Researcher: The surface this nanobody covers is a helix and the adjoining loop of Bsr1458, a protein from Bradyrhizobium.

The target sequence is: MIYVVATLTIKPETRAEFIAGATACIKETRKEPGNIAYDMHESVTDPTKMVFVEQWESAEALVPHRAMEHMKTFGRIAVKCFMAPPKVEIITPEKVETR

The starting binder is: EVQLVESGGGLVQPGGSLRLSCAASGFNFELLPMSWVRQAPGKGLEWVATISANGGTTDYVDSVKGRFTISRDNAKKSLYLQMNSLRAEDTAVYYCAALFVGPSGSPDGAVYRGQGTLVTVSS

Computed backbone of the complex, before any changes:
Amino acid sequence: MIYVVATLTIKPETRAEFIAGATACIKETRKEPGNIAYDMHESVTDPTKMVFVEQWESAEALVPHRAMEHMKTFGRIAVKCFMAPPKVEIITPEKVETR
Amino acid sequence: EVQLVESGGGLVQPGGSLRLSCAASGFNFELLPMSWVRQAPGKGLEWVATISANGGTTDYVDSVKGRFTISRDNAKKSLYLQMNSLRAEDTAVYYCAALFVGPSGSPDGAVYRGQGTLVTVSS
């Protein structure tokens, strides 16, 4: 089980288009085999910052995910929106404790 | 309006060298990692190499390590592949690619891919 944190910095004028594209991608990604959780969050302190927080059964699930048509569609939208290189962190937790 | 245009392919003898170029336009090239992928006759796409947005990190498929060098020039919006010690099995159409390509990703996951340039390695 892994987490993915993708931090994106988005041009303010493209915010609405980016959110609409991400929303469509999220709905389709949640249907993928091996996806446990997938959502995008806006930073409350930095209006340019968007963060995907994802949970997958394994890193192997990310390979077909990156080839899905909804990911390609979102990528075509997102590439016009970036102000900085995307940062993608793939995290293998030692322990997850839920309170 | 995104364009990726590959050039530099051709016929070369085994042991020879070629340098491929890719001219990019219509997007912020400097913000994206870039890759080369290839397709041998009758085969599927194979990932070859990836370079980070700033050029500081590179990675290669094992079969080309030590022979191929990926590089980029962000001011010229250009990606390069220096291919040395070429072998017959390197014969393929080579494509410049952006987004979702790399050692952990699928070669057909690219959002943008050019038309390709043919490299033929033959005696």

Modeller: Every structure and outcome here is computed, and none rests on a binding measurement. Numbering runs sequentially along each chain, not by an antibody scheme. Initially, the binder's CDR3 lies against the target helix around Gly75, while CDR1 and CDR2 cover the stretch from Val79 to Pro85. Each round edits the binder and is compared with the reference, the best design so far.

Researcher: Would Phe100→Ser with Ser106→Leu, both in CDR3, help or hurt the interaction?

Modeller: Hurt, by prediction, so the start remains the reference. Binder Phe100 rests on target Met71 and Gly75, while binder Ser106 only grazes the surface. The variant cannot be placed reliably, so its contacts are unknown. Losing the aromatic ring is a plausible cause.

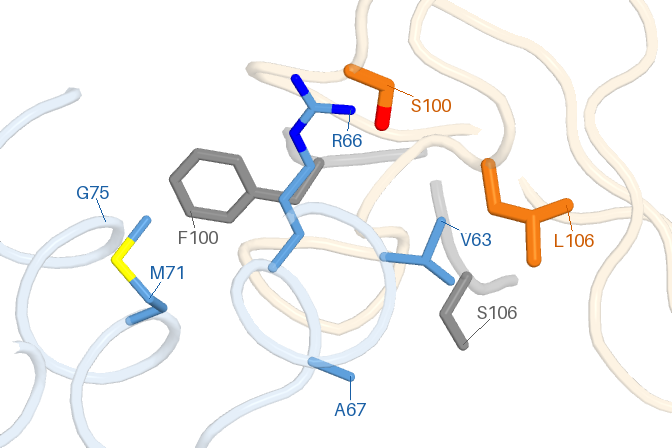
Phe100→Ser and Ser106→Leu, with old side chains gray, new ones orange, and target residues including Ala67, Met71 and Gly75 blue. In every panel, a dashed line is a polar contact in that particular model; the text follows the consensus of the predictions, so the two can differ.

Researcher: How would you classify the effect of Ala53→His in CDR2 with Val101→Leu in CDR3?

Modeller: Predicted binding is greatly increased, and this becomes the reference. Binder Val101 has no steady partner, but the longer leucine reaches Val88 on a target strand, a good hydrophobic match. Position 53 meets target Pro85 before and after. Either edit could supply the gain.

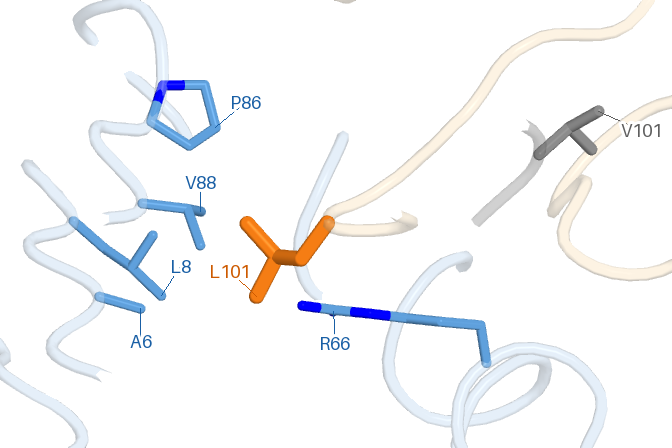
Val101→Leu near target Leu8, Pro86 and Val88, with the old binder laid onto the new pose.

Researcher: Does Leu101→Pro with Gly109→Ala make a better, worse or equivalent binder?

Modeller: Equivalent, as modelled, so neither is kept. Proline trades target Val88 for Pro86. Alanine firms up a faint contact with target Arg66, which also gains a backbone hydrogen bond with binder Phe100. Losses and gains may cancel.

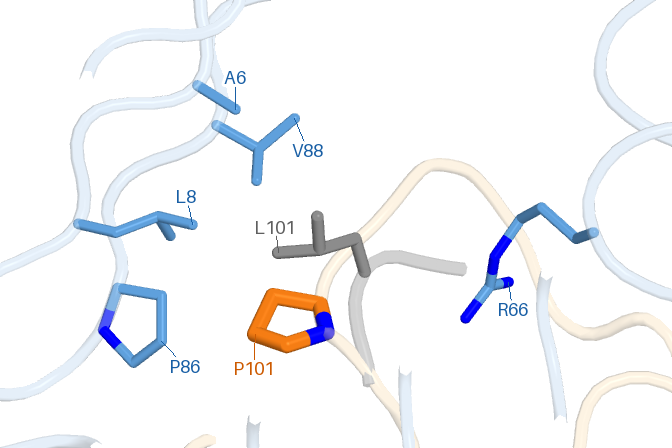
Leu101→Pro near target Arg66, Pro86 and Val88.

Researcher: What's the verdict on Leu31→Ile in CDR1 with Gly109→Asp?

Modeller: Unfavourable, with weaker predicted binding. Isoleucine keeps leucine's target partners, Phe82, Ala84 and Pro85, and adds Met83. Aspartate settles against target Arg66 without forming a salt bridge. These contacts don't explain the decline.

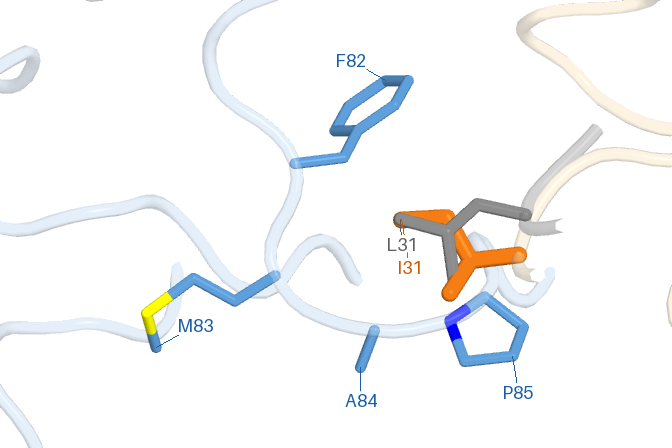
Leu31→Ile beside target Phe82, Met83, Ala84 and Pro85.

Researcher: Tell me whether Ser106→Thr with Val111→Asn, both in CDR3, gains or loses affinity.

Modeller: It is expected to lose a great deal. Binder Val111 sits on target Gly75, whereas the polar asparagine only skims the helix. Threonine meets target Arg66, but the binder shifts, losing its Phe100 contact with target Met71, its Leu101 contact with Val88 and its hydrogen bond to Lys72. Close packing over Gly75 may help seat CDR3.

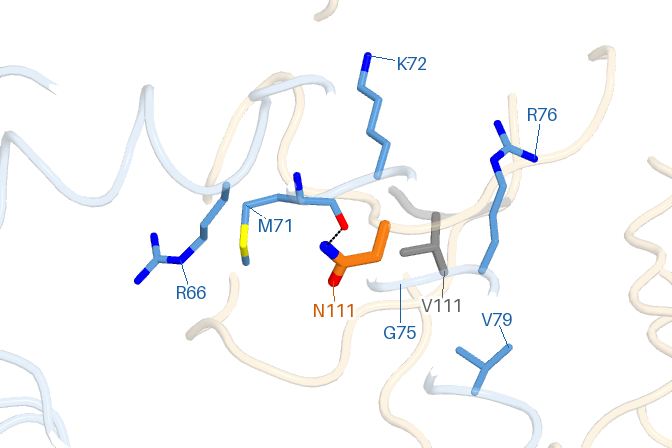
Val111→Asn near target Lys72, Gly75 and Arg76.

Researcher: Would Leu32→Thr in CDR1 with Phe100→Ile help or hurt?

Modeller: Hurt badly, the prediction says, leaving no trustworthy pose. In the reference, binder Leu32 covers target Val79 and Phe82, and binder Phe100 spans target Met71, Phe74, Gly75, Ala78 and Phe82. Shrinking both side chains probably leaves this hydrophobic patch poorly filled.

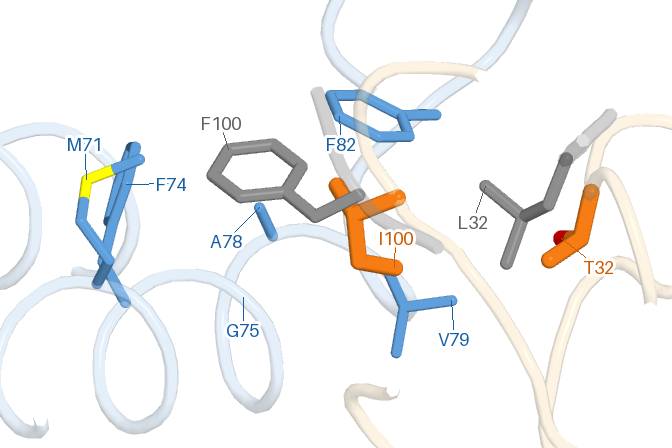
Phe100→Ile and Leu32→Thr near target Met71, Phe74, Val79 and Phe82.

Researcher: Is binding increased, decreased or unchanged by Asn28→Pro in CDR1 with Gly109→Ala?

Modeller: Increased, as computed, and both edits enter the reference. Asparagine only brushes target Lys11 and Phe82, while proline lays its nonpolar ring on target Val79 and may stiffen CDR1. Alanine here stays as loosely associated with target Arg66 as glycine. The contacts point toward proline, though it is not tested alone.

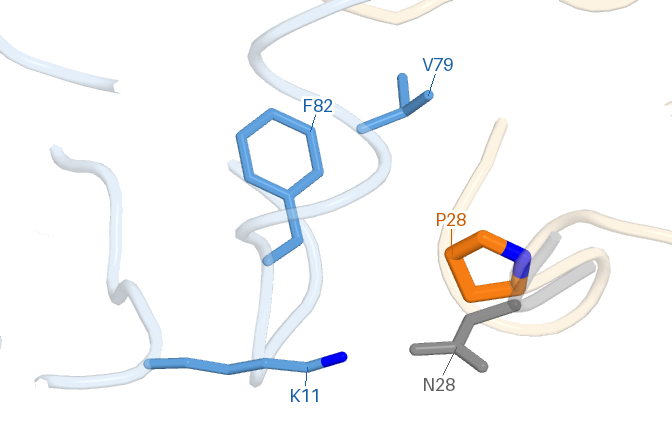
Asn28→Pro near target Lys11, Val79 and Phe82.

Researcher: Evaluate Leu31→Phe with Gly105→Arg in CDR3: better, worse or equivalent?

Modeller: A better binder by prediction, and the new reference. Phenylalanine covers the same target loop as leucine, Phe82 through Pro85, and position 105 has no stable partner either way. Binder Phe100 and Tyr112 even lose touch with target Val79, so the contacts leave the gain unexplained.

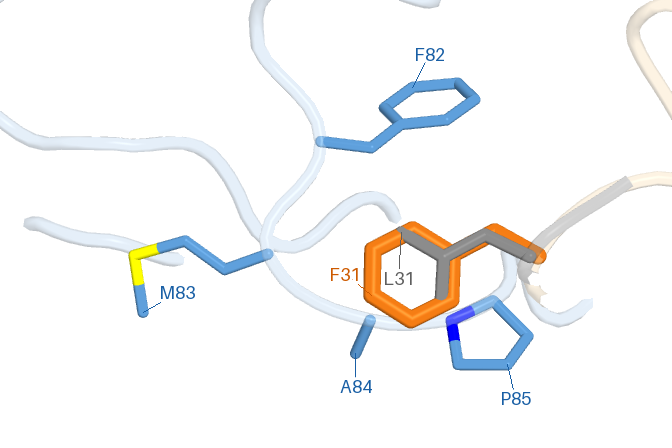
Leu31→Phe beside target Phe82 through Pro85.

Researcher: What's the verdict on Phe100→Ile with Ser104→Glu?

Modeller: Unfavourable: modelled binding weakens. Isoleucine retains target Gly75 and Phe82 but gives up Met71, Phe74 and Ala78. Glutamate turns a glancing contact with target Arg66 into a salt bridge, while binder Gly102 loses its backbone hydrogen bond there. The charge pair apparently cannot make up for the missing ring.

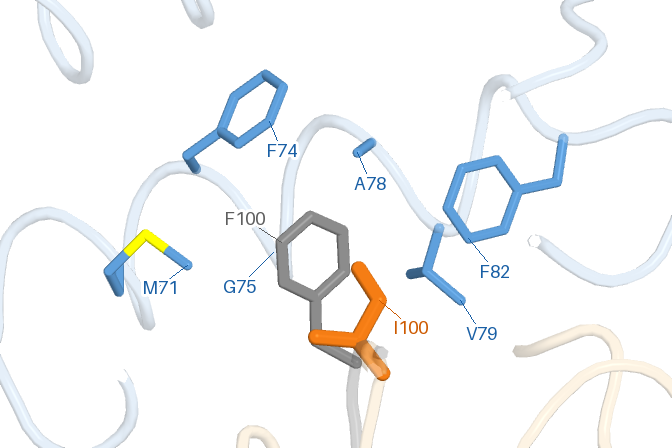
Phe100→Ile near target Met71, Phe74, Gly75, Ala78 and Phe82.

Researcher: Does Asp108→Ile with Ala109→Asp gain or lose affinity?

Modeller: Neither; predicted affinity is about the same, and the reference stands. Isoleucine keeps the backbone hydrogen bond to target Lys72, which needs no particular side chain, and adds contact with Ala67. The new aspartate forms a salt bridge with target Arg66, where alanine simply rests. The cost of stripping water from those charges may offset their attraction.

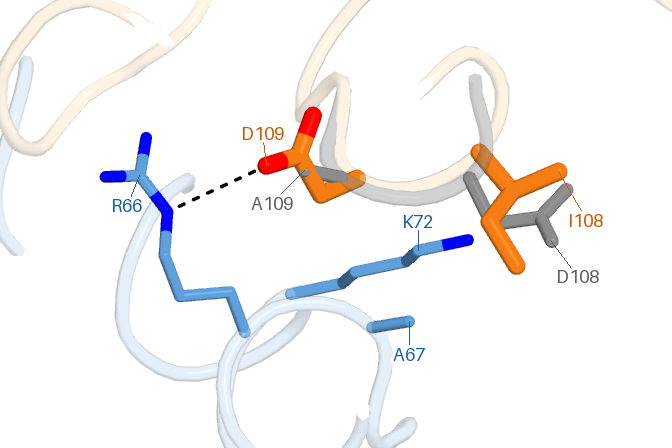
Ala109→Asp and Asp108→Ile near target Arg66, Ala67 and Lys72.

Researcher: Would Phe31→Leu with Ser104→Asp help or hurt?

Modeller: Neither, really, in the prediction, so neither is adopted. Leucine covers the same target loop residues as phenylalanine. Aspartate makes a salt bridge to target Arg66, and binder Gly102 again loses its bond. Either leucine serves about as well as phenylalanine, or the edits offset each other.

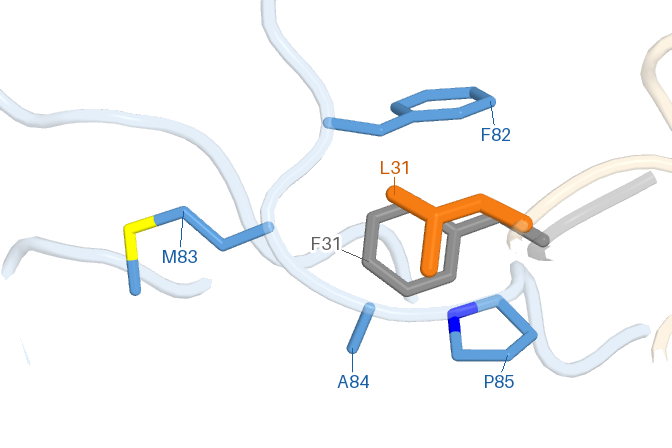
Phe31→Leu beside target Phe82 through Pro85.

Researcher: Classify the effect of His53→Phe with Tyr112→Trp, at the end of CDR3.

Modeller: Computed binding is essentially unchanged, and the reference stays. Either ring at binder position 53 lies on target Pro85. Tryptophan keeps tyrosine's contact with target Arg76 and extends to Val79. Aromatic faces suit both proline and arginine, which may be why these swaps are tolerated.

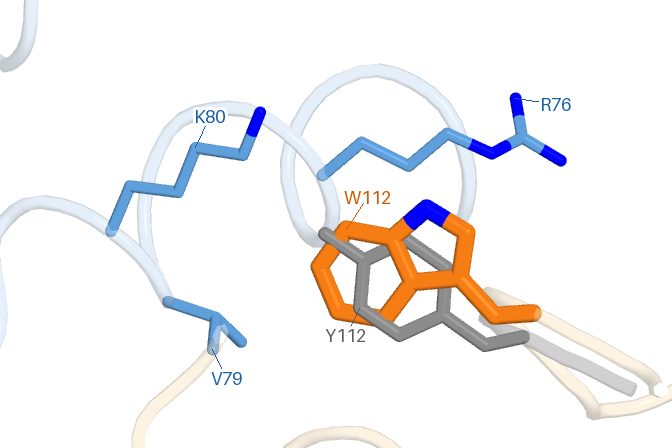
Tyr112→Trp near target Arg76, Val79 and Lys80.

Researcher: Is His53→Arg with Tyr112→Leu better, worse or equivalent?

Modeller: A worse binder, as modelled. Arginine still meets target Pro85, but leucine hardly reaches target Arg76. Binder Val111 also loses its backbone hydrogen bond to that residue, and binder Pro28 leaves target Val79. A looser hold on the helix may be responsible.

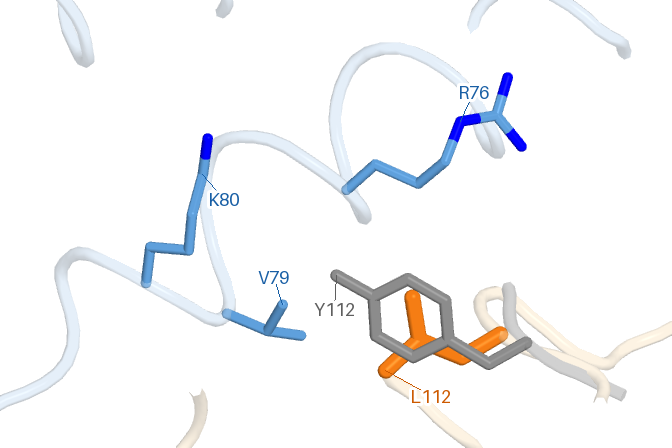
Tyr112→Leu near target Arg76, Val79 and Lys80.

Researcher: And the verdict on Pro103→Ala with Tyr112→Lys?

Modeller: Unfavourable, with weaker binding expected. Lysine loses tyrosine's contact with target Arg66's fellow helical arginine, Arg76, perhaps through charge repulsion. Binder positions 102 and 103 both lose backbone hydrogen bonds to Arg66, suggesting that proline helps shape this stretch of CDR3.

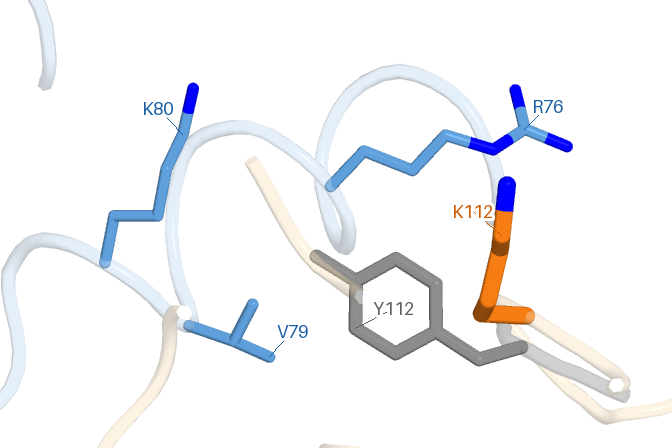
Tyr112→Lys near target Arg76, Val79 and Lys80.

Researcher: Tell me whether His53→Asn with Val111→Leu gains or loses affinity.

Modeller: Neither; computed affinity holds level, so the reference remains. Asparagine largely lets go of target Pro85, while leucine keeps target Gly75 and spreads onto Lys72, Arg76 and Val79. Broader packing on the helix may balance a thinner hold on the loop.

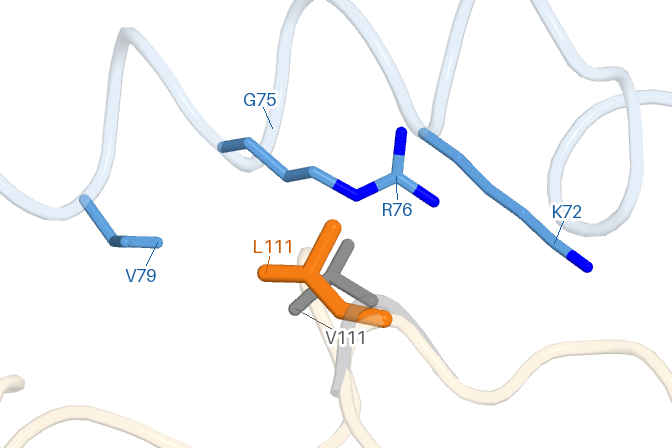
Val111→Leu near target Lys72, Gly75, Arg76 and Val79.

Researcher: Would Leu99→Glu with Tyr112→Ile help or hurt?

Modeller: Hurt, according to the prediction. Binder position 99 only grazes target Arg66 with either side chain, so the new charge gains no salt bridge. Isoleucine loses target Arg76 and scarcely reaches Val79. Either change could account for the drop.

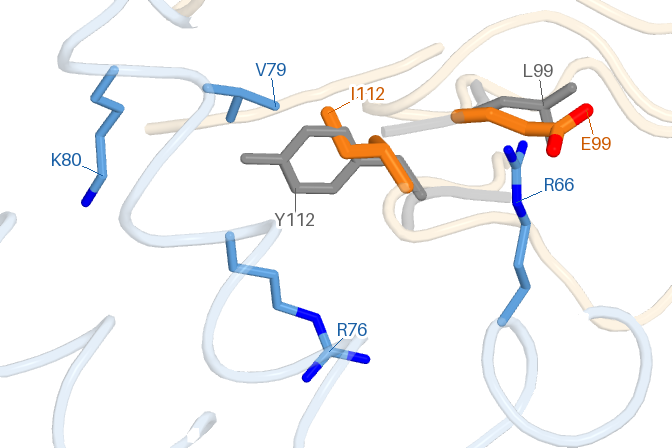
Tyr112→Ile and Leu99→Glu near target Arg66, Arg76 and Val79.

Researcher: How would you classify Val111→Glu with Tyr112→Glu?

Modeller: Predicted binding is about unchanged, and the edits are not kept. Binder Glu111 still covers target Gly75 and forms a salt bridge with Arg66, while binder Glu112 pairs with target Arg76. Meanwhile binder Phe100 loses target Met71 and Phe74, and binder Leu32 loses target Val79. Charge pairing seems to be traded for hydrophobic packing.

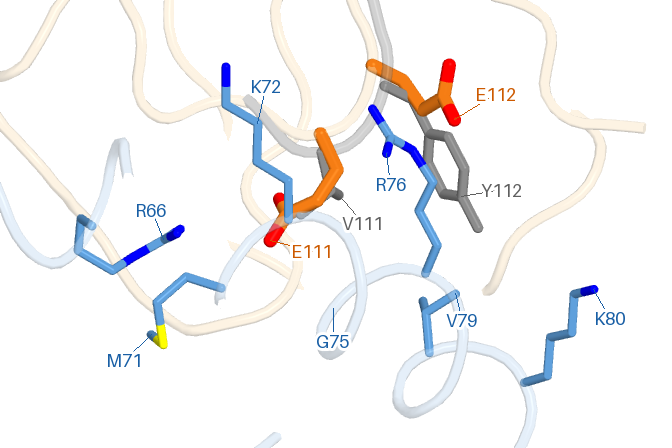
Val111→Glu and Tyr112→Glu near target Arg66, Lys72, Gly75 and Arg76.

Researcher: Which design is best overall?

Modeller: The one carrying Asn28→Pro, Leu31→Phe, Ala53→His, Val101→Leu, Gly105→Arg and Gly109→Ala. It is predicted to bind far better than the start, with a confidently modelled interface.

Its sequence is: EVQLVESGGGLVQPGGSLRLSCAASGFPFEFLPMSWVRQAPGKGLEWVATISHNGGTTDYVDSVKGRFTISRDNAKKSLYLQMNSLRAEDTAVYYCAALFLGPSRSPDAAVYRGQGTLVTVSS

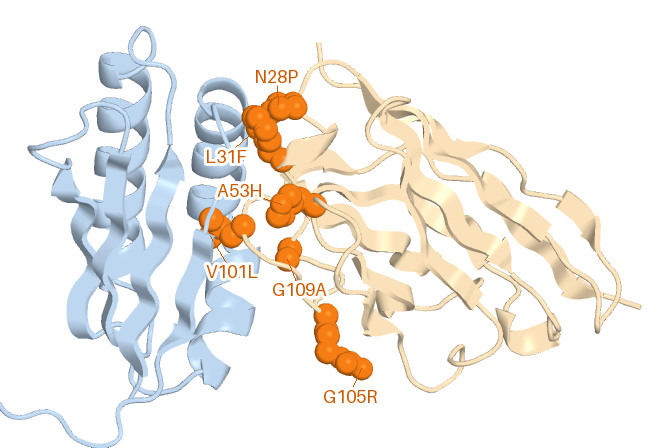
The whole final complex, with the target pale blue, the binder pale orange and side chains that differ from the start as orange spheres.

Researcher: What does this target want from a binder?

Modeller: The edits come in pairs, so preferences at single positions are inferences. The predictions favour a hydrophobic centre, with binder Phe100 and Leu32 covering the target from Met71 to Phe82. Around it, they favour binder Pro28 on target Val79, Leu101 reaching target Val88, phenylalanine or leucine at 31 along the target loop, and a ring at 53 against target Pro85.

Binder position 111 does best with a side chain that stays on target Gly75, and 112 with one that engages target Arg76: an aromatic ring, or glutamate when paired with Glu111. The CDR3 backbone adds hydrogen bonds to target Arg66, Lys72 and Arg76.

The predictions argue against shrinking binder Phe100, and against leucine, isoleucine or lysine at 112. Threonine at 32 and asparagine at 111 each accompany a large predicted loss. Extra salt bridges to the target's arginines can be tolerated, but no variant that adds one comes out ahead.